# A nanobody against a Nocardioides ASCH domain-containing protein

The target was an ASCH domain-containing protein from Nocardioides.

Target sequence: MSDTESLVAAFWEVAKRRARLSSLPGYFGPSALESLAPPAWSFGDSADGEALLTELLASGSLTSEVPLSDYTDADEALPETGTLGILLDGAGAPVALVVTDEVQVSTAAAGETVSETLRVVYRA

Starting nanobody, numbered sequentially along the chain: QVQLVESGGGSVQAGGSLRLSCAASGSILYVQYYGWFRQAPGKEREGVAALRTATGRTYYADSVKGRFTVSLDNAKNTVYLQMNSLKPEDTALYYCAASYGRRLTGISPEDFLYWGQGTQVTVSA

Every structure and outcome here reflects a computational model's view of the interface, and none was measured in a laboratory.

## CDR3 and its surroundings

The first candidate swapped G to Y at position 26 and T to R at position 105, and its predicted affinity was about level with that of the parent, the best design so far. In the binder's CDR1, position 26 had no steady contact before or after. In CDR3, R105 gained a salt bridge to target D70, but the pair brought no net benefit and was not kept.

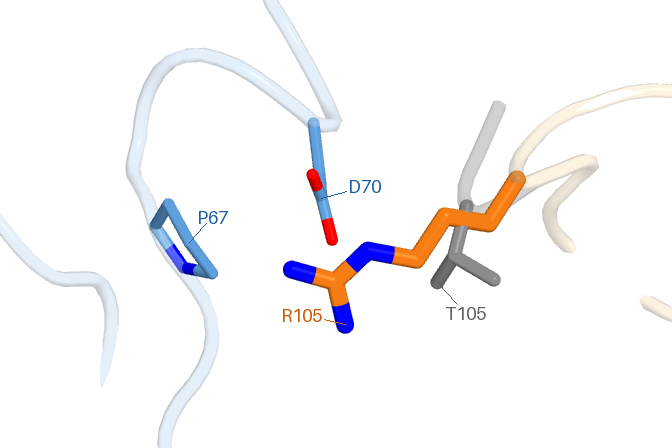
T to R at position 105, with the old side chain gray, the new one orange, and target P67 and D70 blue. Here and below, any dashes link polar atoms that lie close in one sampled model; a bond that most other predictions lack is treated as absent in the text.

With L to I at position 113, the modelled grip neither tightened nor loosened. Leucine had rested against target D45 and G90, whereas its isomer only grazed these and S42. The lighter contact seemed to matter little, and leucine stayed.

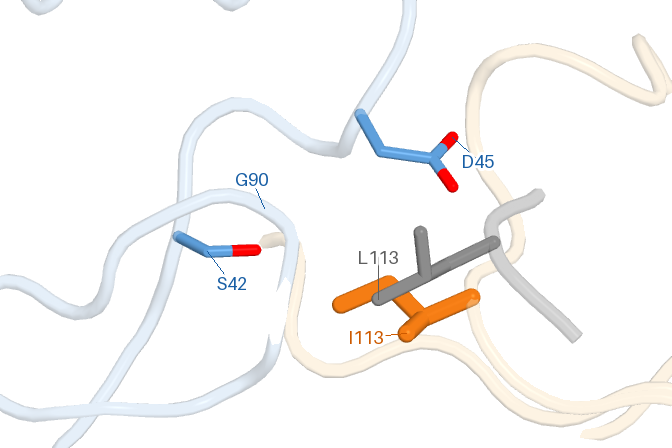
L to I at position 113, beside target S42, D45 and G90.

Swapping T to P at position 53 and Y to N at position 100 gave predicted binding that underperformed the parent's. Binder T53 had no steady contact, but Y100 had paired backbone to backbone with target S42 and lain against L88 and G92. The candidate could not be placed reliably. Losing the ring may have been responsible, or proline may have distorted CDR2.

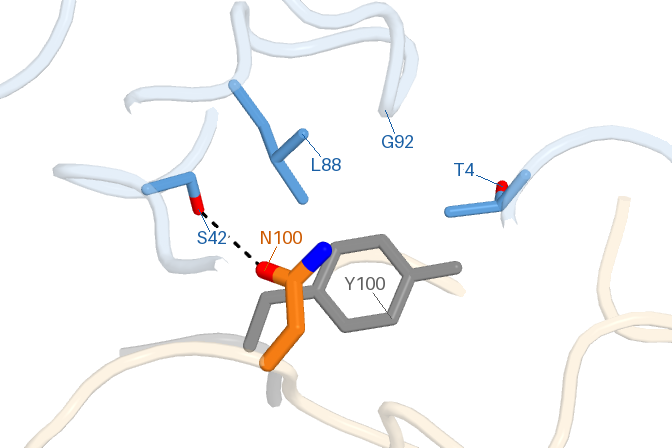
Y to N at position 100, among target T4, S42, L88 and G92.

## CDR1 at the target's N-terminus

Taken alone, S to Y at position 27 was expected to bind less tightly than the parent. The serine had brushed target D3 and T4, and with tyrosine the binding position became uncertain. A large ring may have been hard to accommodate there.

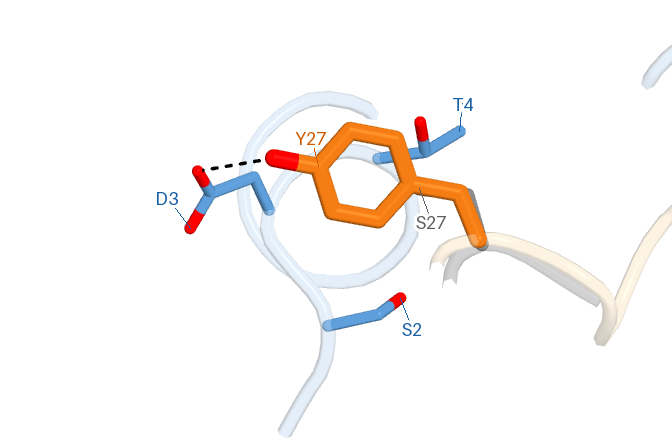
S to Y at position 27, near target S2, D3 and T4.

Given S to E at position 27, the model expected diminished binding and again found no dependable arrangement. Repulsion from target D3 was plausible, although the loss with uncharged tyrosine suggested that size mattered too.

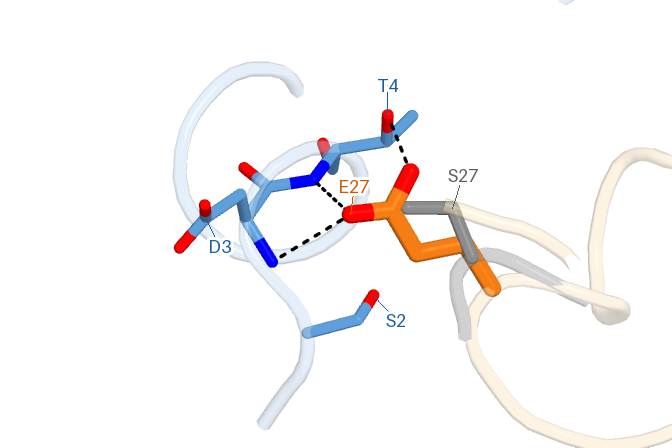
S to E at position 27, near target S2, D3 and T4.

## Around the target's S42 loop

Together, Y to H at position 100 and S to R at position 108 greatly improved predicted binding, and this candidate became the parent. H100 preserved the backbone bond to target S42 and the contact with L88, while trading G92 for T4. Binder S108 had lacked a steady partner, but R108 hydrogen-bonded to target S46 and formed a salt bridge with D48, its long, positive side chain suiting that acidic site.

CDR1 also engaged more closely: binder S27 settled against target D3, and both S27 and I28 gained hydrogen bonds to target E5. Neither swap was tried alone, so the credit could not be divided.

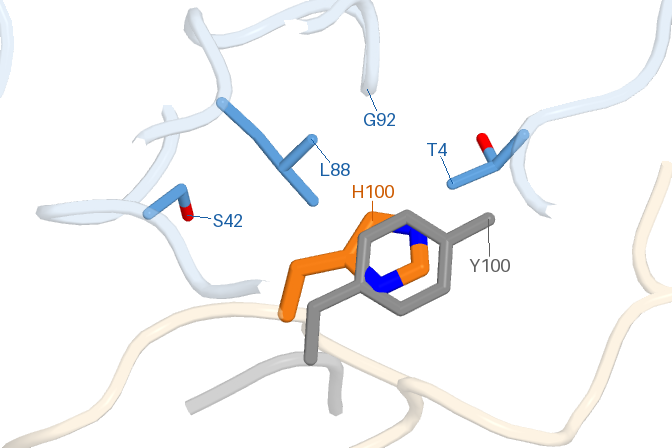
Y to H at position 100, among target T4, S42, L88 and G92.

Swapping L to F at position 29 and R to K at position 102 brought a large loss in predicted affinity. Binder L29 had held target E5 through packing and a backbone hydrogen bond. R102 had lain against target W41, paired with the S42 backbone and formed a salt bridge with E116. Lysine retains the charge but lacks arginine's flat guanidinium group, which suits a tryptophan neighbour. With no reliable structure, however, the phenylalanine was equally suspect.

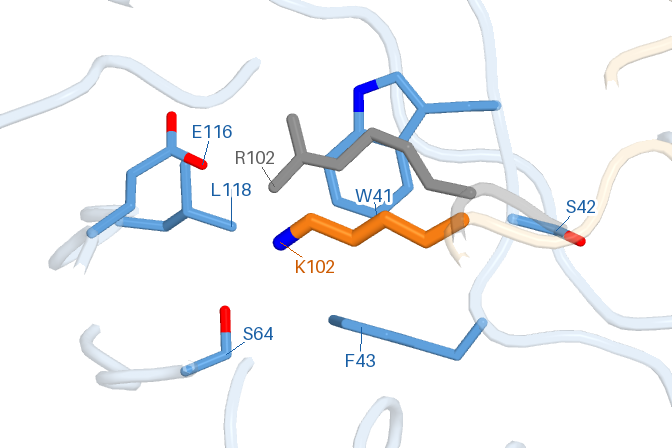
R to K at position 102, overlaid on the parent's pose near target W41, S42 and E116.

With Y to K at position 59 and H to P at position 100, the modelled grip loosened sharply, and no convincing complex emerged. Binder Y59 had made no lasting contact. Proline has neither an amide hydrogen nor an aromatic ring, so it may have disrupted both the backbone pairing with target S42 and the contact with L88.

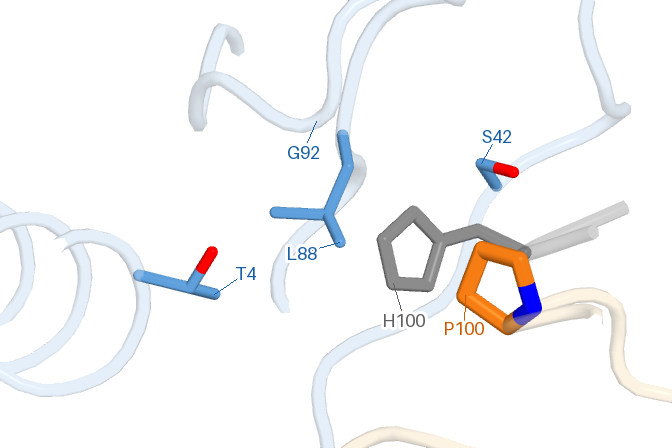
H to P at position 100, among target T4, S42, L88 and G92.

## The flanks of the interface

A candidate with S to G at position 27 and R to K at position 57 outperformed the parent in predicted binding, and both swaps were carried forward. G27 only skimmed target D3 and E5, giving up serine's packing and hydrogen bond. Binder R57 had formed salt bridges with target D70 and D73, whereas K57 bonded to the D73 backbone and rested against D73 and A74. Binder Q1 and T55 also lost contacts, so the contacts did not readily explain the gain.

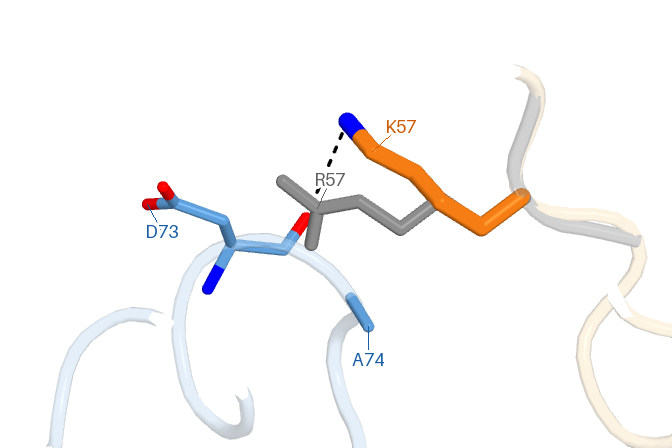
R to K at position 57, by target D73 and A74, with the earlier binder overlaid on the candidate's pose.

Taken together, G to T at position 27 and L to E at position 29 were expected to bind far less tightly than the parent. The binder's placement became uncertain. Glutamate put a negative charge where leucine had touched target E5, and branched threonine may have fitted poorly where glycine had skimmed D3 and E5.

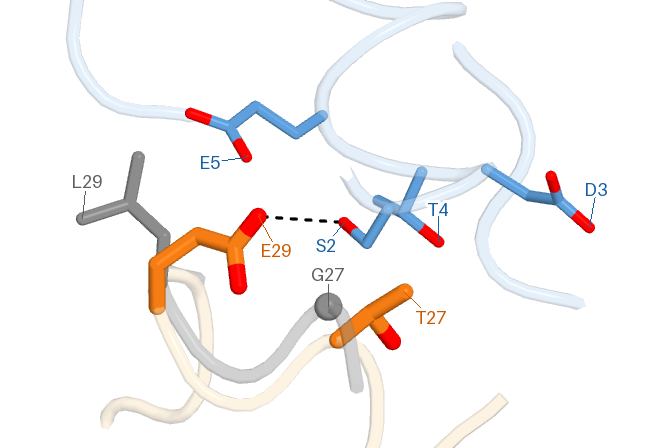
G to T at position 27 and L to E at position 29, near target D3, T4 and E5.

Given G to D at position 27 and G to Y at position 101, the model expected greatly diminished binding and offered no trustworthy structure. Aspartate may have been repelled by target D3 and E5. Binder G101 had bonded through its backbone to target S42, an arrangement that a bulky ring could have disturbed.

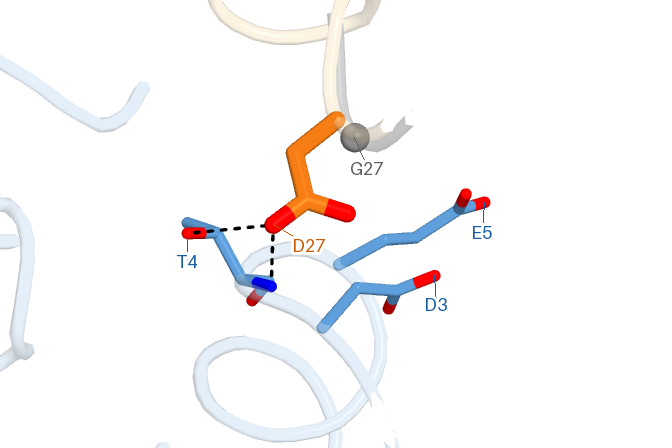
G to D at position 27, near target D3, T4 and E5.

The single swap of F to N at position 112 reduced predicted binding severely. Both residues merely grazed target D45, yet binder K57 and R103 lost hydrogen bonds to target D73 and Y71, and H100 lost its contact with target T4. These scattered effects suggested that phenylalanine had supported the shape of CDR3.

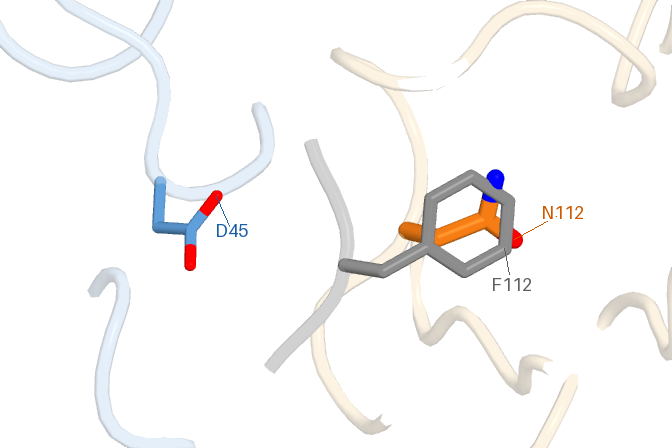
F to N at position 112, beside target D45.

## Around the target's Y71 helix

Swapping Q to E at position 32 and K to H at position 57 produced a large drop in predicted affinity and left the complex poorly defined. Binder Q32 had bonded to the backbone of target A40, and a glutamate side chain cannot donate a hydrogen bond as glutamine can. Histidine, shorter than lysine and mostly neutral, may also have suited target D73 and A74 less well.

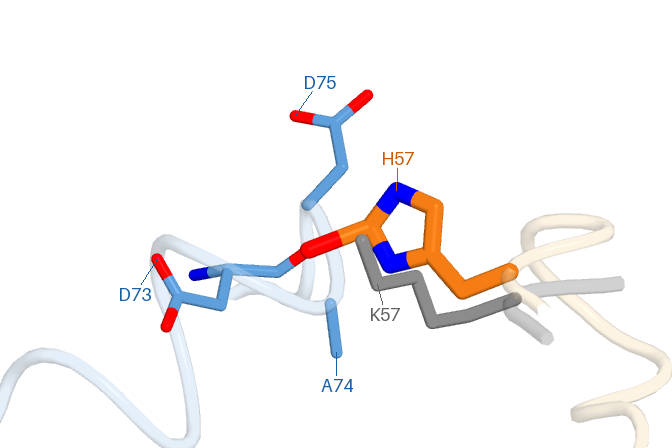
K to H at position 57, near target D73, A74 and D75.

With R to L at position 103 and Y to V at position 114, the computed grip loosened greatly. L103 lay against target D70, Y71 and E76 but lacked arginine's hydrogen bond to Y71, while V114 lost tyrosine's bond to target T4. Other contacts shifted in both directions. The added packing apparently could not compensate, perhaps because leucine was a poor partner for acidic neighbours.

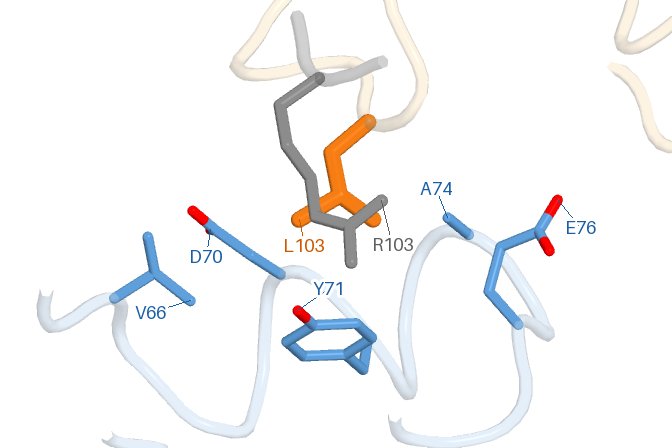
R to L at position 103, among target V66, D70, Y71, A74 and E76.

## The central loop and its acidic rim

The candidate with G to K at position 101 surpassed the parent in predicted binding and replaced it. Glycine's backbone bond to target S42 gave way to packing against F43 and G44, and binder K57 lost its bond to target D73. Lysine formed no salt bridge, so the benefit plausibly came from its long hydrocarbon stem covering the target loop.

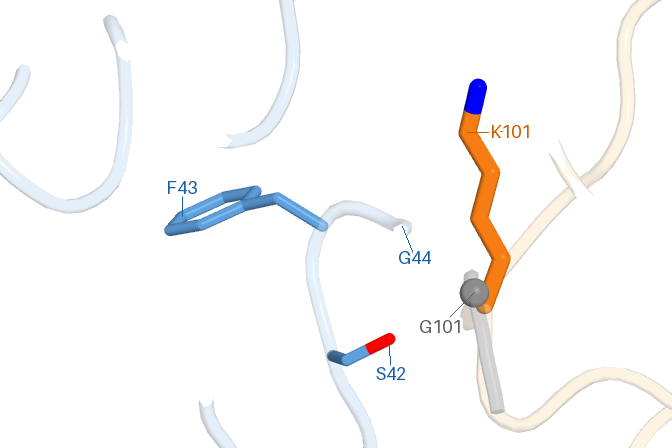
G to K at position 101, along target S42, F43 and G44.

As a pair, Y to Q at position 33 and T to A at position 105 were expected to bind less tightly than the parent. Their light contacts with target E76 and D70, respectively, disappeared. Binder T55 gained a bond to the backbone of target A74, but R52 no longer packed against target E76, hinting that Y33 had helped position it.

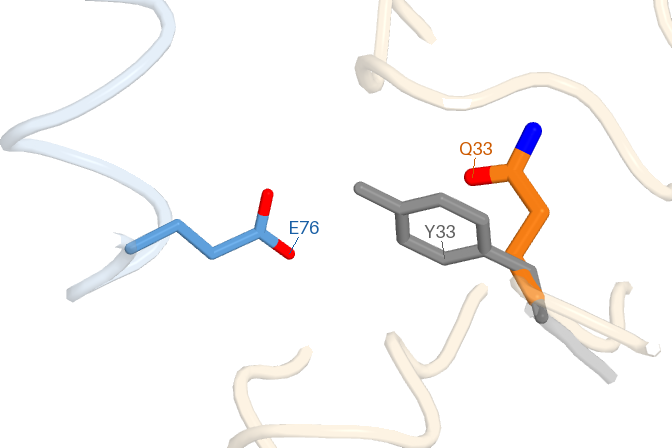
Y to Q at position 33, beside target E76.

Given L to N at position 29 and D to Y at position 111, the model expected weaker binding. N29 retained leucine's contacts with target E5. Y111 removed a negative charge near target D48 but found no steady partner, and binder R108 lost its salt bridge to D48. The seemingly unfavourable aspartate may have held that arginine in place, although neither swap was isolated.

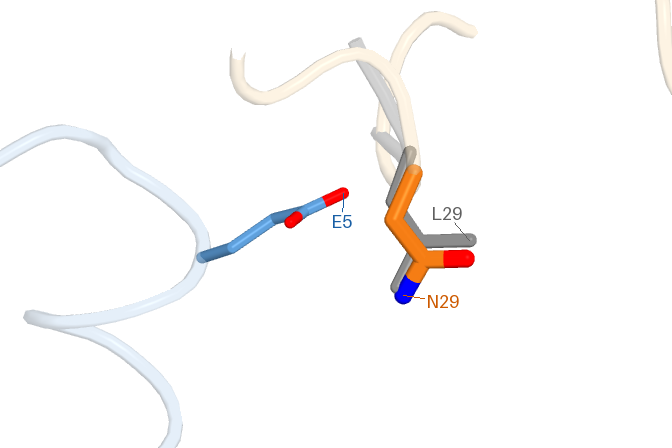
L to N at position 29, beside target E5.

## The whole interface

The best design was this nanobody: QVQLVESGGGSVQAGGSLRLSCAASGGILYVQYYGWFRQAPGKEREGVAALRTATGKTYYADSVKGRFTVSLDNAKNTVYLQMNSLKPEDTALYYCAASHKRRLTGIRPEDFLYWGQGTQVTVSA

It carried S to G at position 27, R to K at position 57, Y to H at position 100, G to K at position 101 and S to R at position 108. Its interface was modelled with confidence, and its predicted binding was far better than the starting design's.

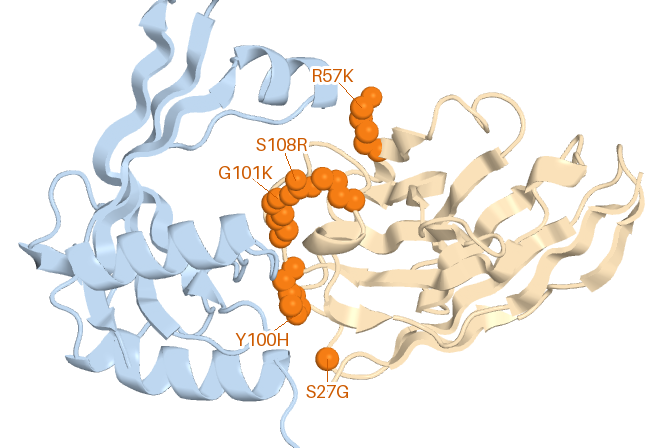
The final complex, with the target pale blue, the binder pale orange and side chains that differ from the start as orange spheres.

The predictions favoured a CDR3 lying along the target's S42 loop, with backbone pairing from binder positions 100 and 102. The preferred side chains were a ring at 100 against target L88, lysine at 101 over F43 and G44, and arginine at 102 meeting W41 and E116. Around this centre they favoured long, positive residues, with binder R52, K57, R103 and R108 facing target E76, A74, Y71 and D48, respectively. In CDR1, they favoured a very small residue at 27, backbone bonds from I28 and L29 to target E5, and the Y30 ring and Q32 amide at target A40.

The clearest things to avoid were a bulky or acidic residue at binder position 27 and the loss of F112. On the weaker evidence of paired swaps, the predictions also disfavoured proline at 100, acids at 29 or 32, and removing Y33 or D111, which may have supported their neighbours' contacts.